Q: Which surface of the target, the Bacillaceae chemotaxis protein CheW, does this 65-residue minibinder cover? Here are the sequences.

Target: MADVTTDYIKSIVFQLNDEEYAMPVDLVGSIERMMHITRIPGAPSFVKGVLNLRGVVTPILDLRERFGFDEQEETDSTRTIIIHHNNMDVGLIVDAAYDVIDIPKEKIEPAPEVVGSVQIEYIDGVAKLDDRLLILLNIDKILANESITNLSEAKG

Starting binder: GREELAEFFREYDEDEELNPDGITLREILEALRRLFDYMGSEEALEFLELFEEILEEIEEEEEEQ

The two are predicted to dock like this:
């Protein structure tokens, strides 16, 4: 039986604020062109709304707003990455999503204190491949490490 | 806040059988609850409580017809 090595991570490459990021492809259910998003008045500001993706109502977050970037206009490159996490789907709006690559684990280094525009606490590491610098985002930390409250602690 | 969300619900729900997206308000509530329970933000959970309260009020009004 062919043994699939675990010494690299197959990853989706996407763009935020002119920088390249990556996340494990295992988290990604699909990458969609922008669809109409139903806005929900009064929802927290990071929630763009919801949409129906093949029968699954999916909340949509705007990563550019989540990270406090300047308002970005939708372009032909704008995409929604649908991730699957803890039996829920959530969509993440990014400036572009265009590549699947294998990142050797040995090339993943700890993030320097200053890298990209995203806070280091959300970064698993960086990898330099073929003249590209890829910033590996930890989507679980982004979703679970909401600055308003900390769910990992027991309620008082 | 509350009045704006209640108006949204009535406009949204009136096209339920002809809703082009096929999304019900109950499905929206369930999807947001799964996300917000994970995140645990007090603001998000307060929003869910309001959402559900208004939805129940509208459903009661329809039943009294």

A: A largely hydrophobic patch comprising the target's loop from T38 to V47, strand residues including V50, V57, P59 and M88, and helical L143. The binder's second helix supplies most of the contacts. All structures and binding outcomes here come from computation, with nothing measured in an assay.

Q: The first mutant is I23→V + L32→G + F51→L. Binder loop residue I23 touches target L51, N52 and V57; L32 in the second helix meets target P59, and F51 in the third meets target I40. Does this help or hurt predicted binding?

A: It hurts badly. V23 and L51 of the binder only graze the target, and G32 loses contact. Shrinking three hydrophobic side chains probably leaves gaps, though their individual shares are unknown.

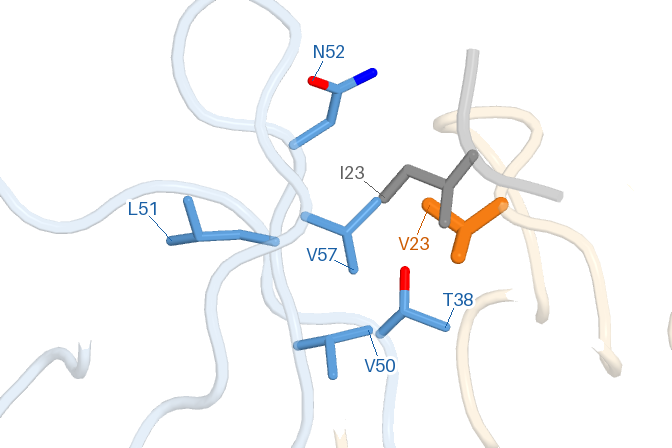
I23→V near target V50, L51, N52 and V57, with the old side chain gray, the new one orange and target residues blue. These views use one predicted model apiece and draw its polar contacts as dashes; the text goes by what most predictions agree on, which may be fewer bonds.

Q: F47, in the third helix, lies against target I40, G42, A43 and P44. Is the F47→P mutant expected to be a weaker or stronger partner?

A: Weaker, it appears. Proline makes no lasting contact. The loss likely reflects the missing ring over the target loop, and proline may also disturb the helix.

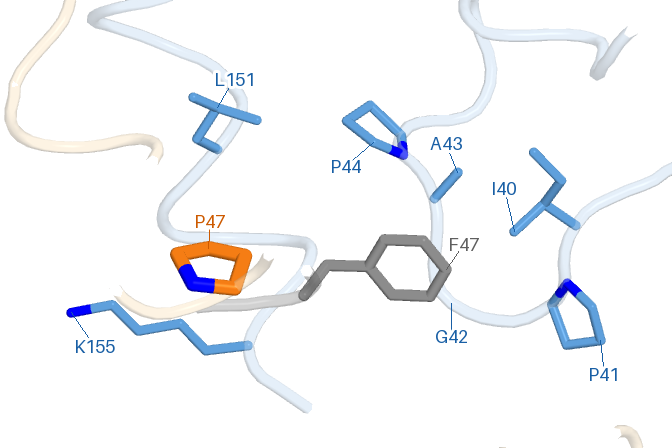
F47→P beside the target loop from I40 to P44.

Q: F36, in the second helix, touches target P44 and V47; loop residue S41 brushes target E146 and T149; E42 has no regular partner. Does F36→V + S41→Y + E42→L bind more tightly in the model?

A: No, it binds more weakly. Y41 reaches target F46, but V36 and L42 hold no contact. Losing the ring at 36 is a plausible cause, though it isn't isolated.

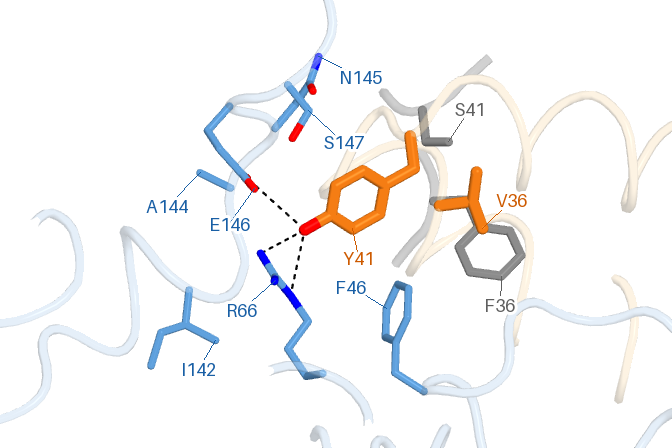
F36→V + S41→Y, with target F46 and the stretch from A144 to S147.

Q: L35, in the second helix, rests on target P59 and M88. Claim: L35→I leaves predicted binding about the same. True or false?

A: True. Isoleucine keeps both partners, so a similarly sized hydrophobic side chain seems to serve.

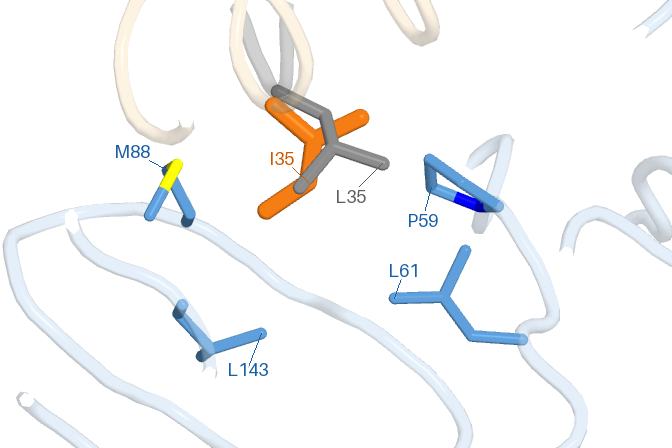
L35→I among target P59, L61, M88 and L143.

Q: E4, in the first helix, touches target P41. In the third, E42 has no partner and E43 skims target P44. Is computed binding worse or better with E4→L + E42→W + E43→K?

A: Neither. L4 still meets target P41, while W42 and K43 stay clear of the target. Added bulk probably gains little without a surface to cover.

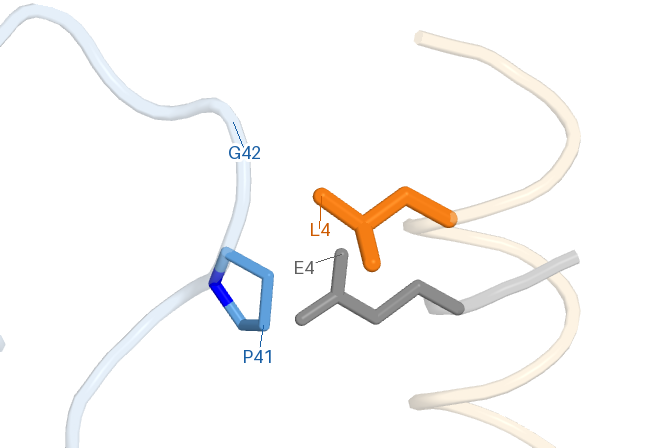
E4→L next to target P41 and G42.

Q: Loop residue G22 only grazes target N52. Does G22→A + E42→L + E43→Q, again changing those two peripheral glutamates, help or hurt?

A: Neither, by prediction. None of the new residues keeps a contact, which suggests these positions contribute little.

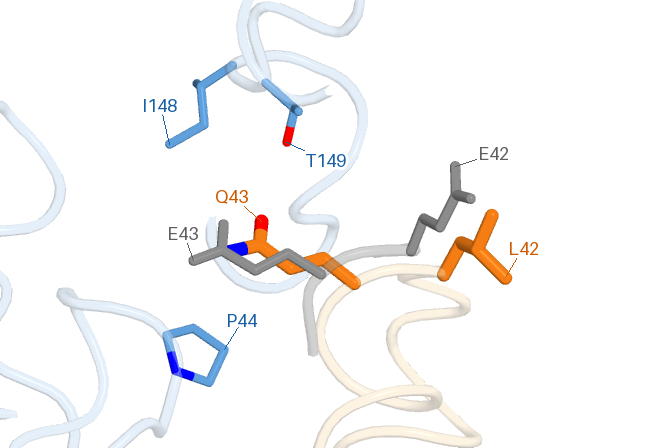
E42→L + E43→Q, with target P44, I148 and T149.

Q: Loop residue D21 lightly touches target H36 and N52. Is D21→N a weaker or stronger partner?

A: Apparently neither, in the model. Asparagine makes the same faint contacts, so the charge seems dispensable in this design.

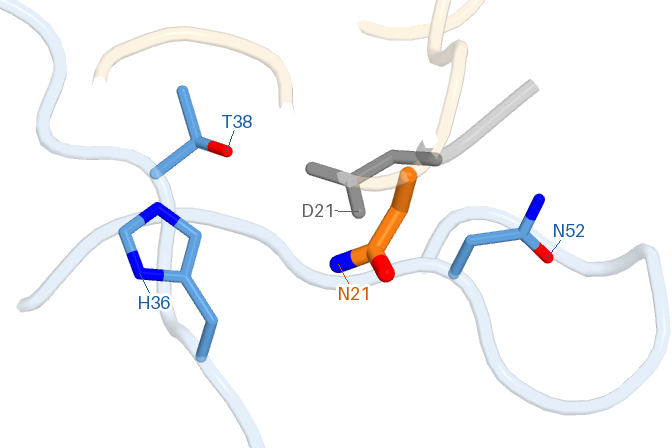
D21→N near target H36, T38 and N52.

Q: Y38, in the second helix, hydrogen-bonds to target H85 and also touches target M88 and L143. T24 and E63 have no partners. Is T24→S + Y38→N + E63→A predicted to bind more tightly?

A: No, binding is essentially unchanged. N38 settles against target N86, while S24 and A63 make no contact. Despite its many neighbors, the tyrosine seems replaceable.

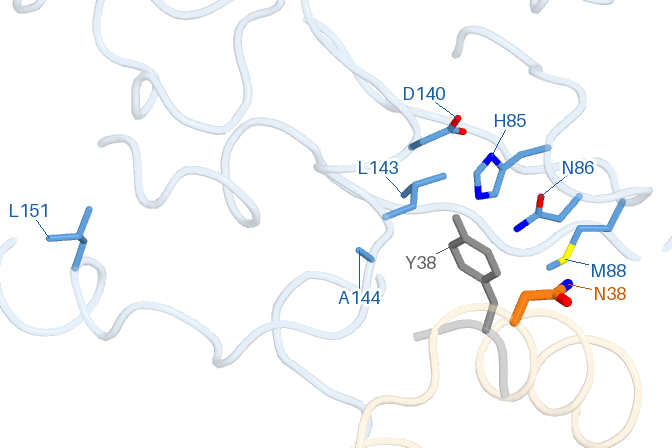
Y38→N, with target H85, N86, M88 and L143.

Q: R34, in the second helix, grazes target N87 and M88, S41 brushes target E146 and T149, and F51 touches target I40. Claim: R34→Q + S41→H + F51→Y binds about as well as the best design so far. True or false?

A: False; it is predicted to bind better and becomes the best design so far. H41 lies against target F46, Y51 keeps target I40, and Q34 has no stable contact. The ring contact at 41 may help, but tyrosine made it too in a weaker mutant, and no substitution can be credited alone.

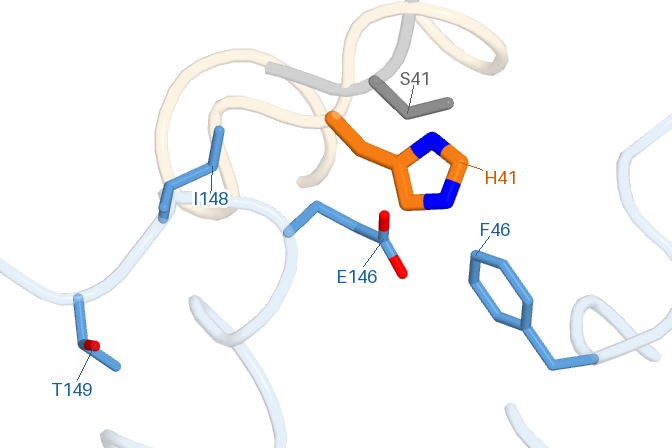
S41→H near target F46, E146, I148 and T149.

Q: In this new design, Y38 hydrogen-bonds to target N86 and D140 and touches target M88 and L143. Is modelled binding worse or better with Y38→N alone?

A: Neither, so tyrosine stays. N38 bonds to the backbone of target N86, and binder M39 gains a backbone hydrogen bond with target N145. These may offset the lost ring contacts.

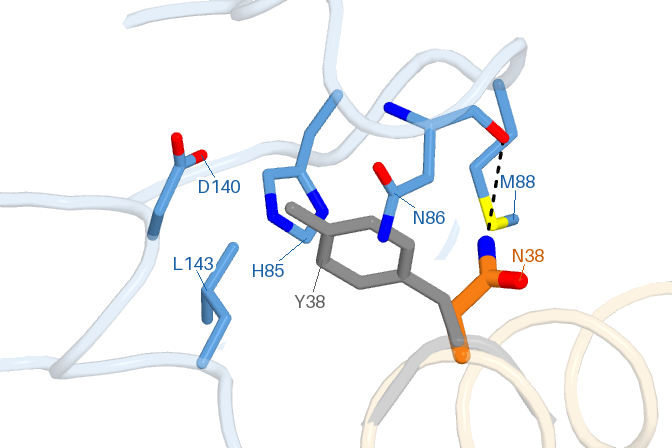
Y38→N beside target N86, M88, D140 and L143.

Q: Along the second helix, L32 now touches target I40, L35 covers target P59, L61, M88 and V90, and F36 meets target V47. Does L32→V + L35→H + F36→Y help or hurt?

A: Predicted binding suffers greatly. The model cannot place the binder reliably, so new contacts can't be described. Polar groups on this hydrophobic face, especially a buried histidine, are a possible cause.

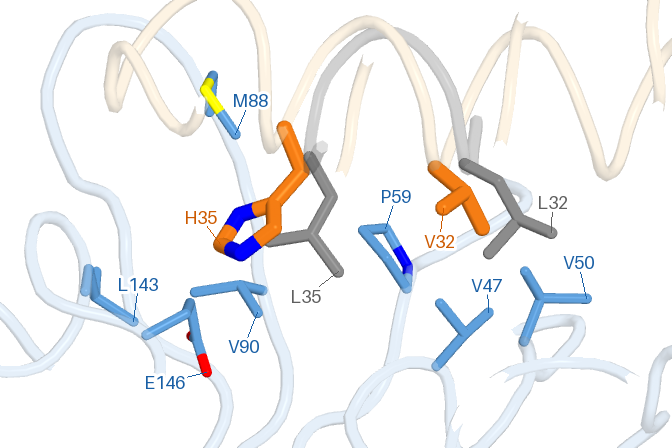
L32→V + L35→H, with target V47, V50, P59, M88 and V90.

Q: L5, in the first helix, sits against target P41. Is L5→I a weaker or stronger partner?

A: Weaker, the prediction indicates. I5 hardly reaches the proline. Branching nearer the backbone may suit this spot poorly, even though position 35 tolerates the same swap.

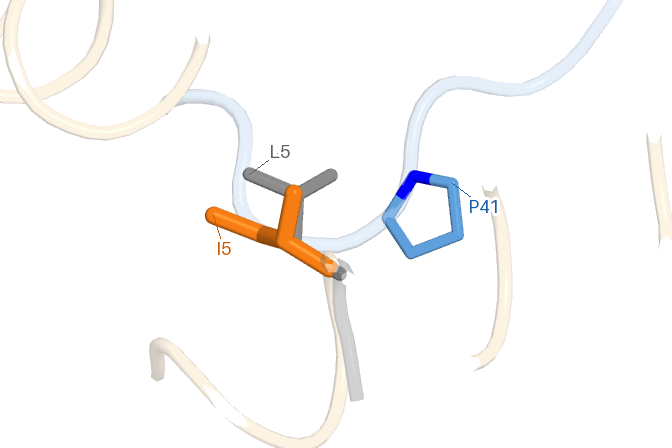
L5→I beside target P41.

Q: F8, in the first helix, touches target P41; Y38 bonds to target N86 and D140; A44, in the third helix, skims target P44. Does F8→W + Y38→N + A44→G bind more tightly?

A: Yes, it is computed to, and it becomes the best design so far. W8 spans target I40 and P41, N38 bonds to the backbone of target N86, and G44 remains marginal. Since Y38→N alone is neutral, the broader ring at 8 is a reasonable explanation, though glycine or the combination could matter.

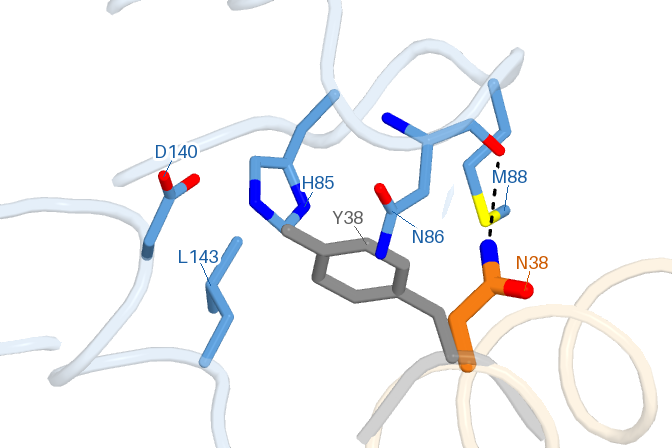
Y38→N, with target H85, N86, M88 and D140.

Q: G22 now has no regular target contact. Claim: G22→M leaves predicted binding about equal. True or false?

A: True, and glycine stays. Methionine finds no partner either, much like alanine earlier.

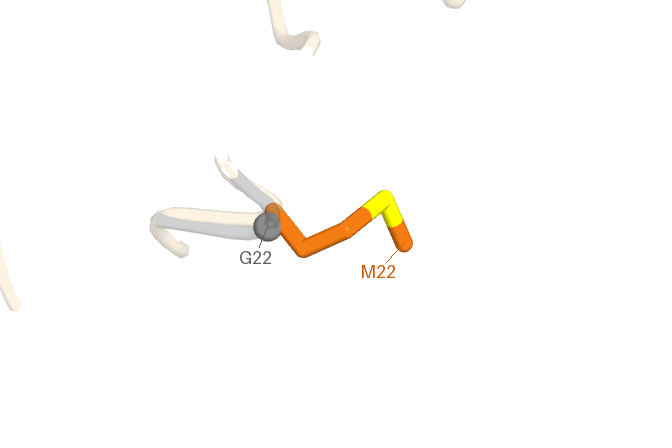
G22→M, with no target residue close enough to draw.

Q: F9, in the first helix, also lacks a lasting target contact. Is predicted binding worse or better with F9→M?

A: Better, making this the best design so far. M9 doesn't engage the target, so its own contacts can't explain the gain. Elsewhere, binder D21 gains a hydrogen bond to target H36 and binder F36 reaches target F46, while binder Y51 leaves target I40. The helices may be settling differently.

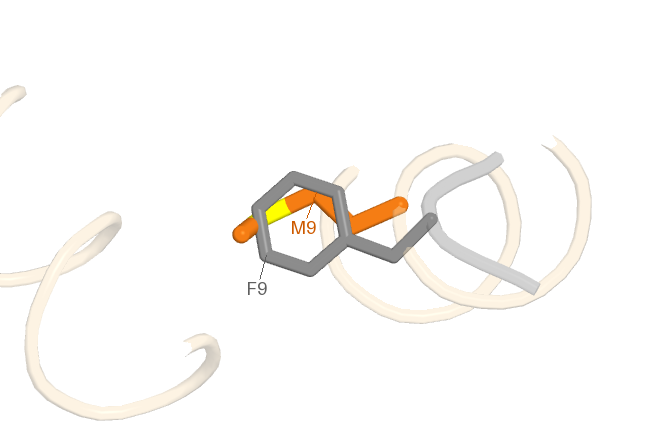
F9→M, with no target residue near enough to show.

Q: Y12, in the first helix, touches target T38, L32 now meets target V50, and F36 covers target P44, F46 and V47. Does Y12→R + L32→K + F36→L help or hurt?

A: It hurts predicted binding severely. R12 only brushes target T38, K32 shifts to target V47, and L36 keeps just target P44. Binder Q34 and N38 also lose their hydrogen bonds to the target backbone. A charge among hydrophobic residues and the loss of two rings probably combine.

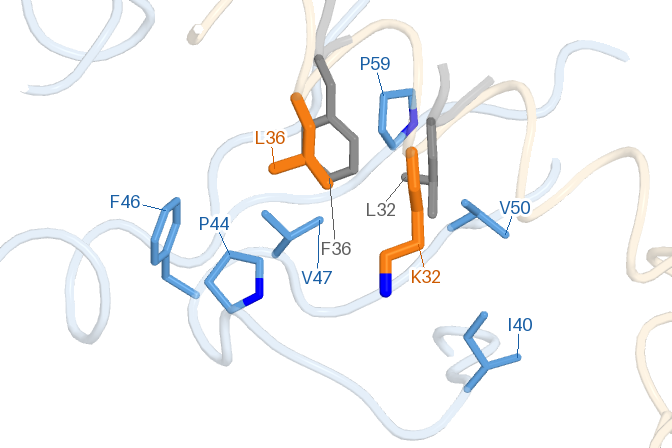
L32→K + F36→L among target P44, F46, V47 and V50.

Q: Which design is best overall?

A: The one carrying F8→W + F9→M + R34→Q + Y38→N + S41→H + A44→G + F51→Y. Its interface is modelled with confidence, and it is predicted to bind far better than the start.

Final binder: GREELAEWMREYDEDEELNPDGITLREILEALRQLFDNMGHEEGLEFLELYEEILEEIEEEEEEQ

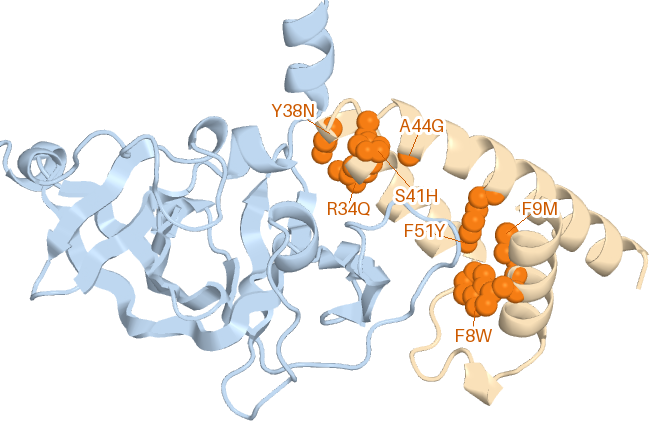
The final complex, with the target pale blue, the binder pale orange and side chains that differ from the start as orange spheres.

Q: What does this target want from a binder?

A: The predictions favor a hydrophobic center, with binder I23, I28, A31, L32 and L35 covering target V50, V57, P59 and M88; isoleucine also serves at 35. They favor aromatic rings at binder 8, 36 and 47 along the target loop from I40 to V47, and leucine over isoleucine at binder 5.

At the rim, the best design has binder M39 and H41 against target F46, D21 bonding to target H36, and Q34 and N38 bonding to the backbone of target N87 and N86, although tyrosine does about as well at 38. Binder positions 22, 42 and 43 seem permissive, while methionine is favored over phenylalanine at 9 without touching the target.

The predictions argue against proline at binder 47, and against shrinking the central side chains or making them polar or charged. Every mutant altering binder L32 or F36 fares worse, though always alongside other substitutions, so both are best kept.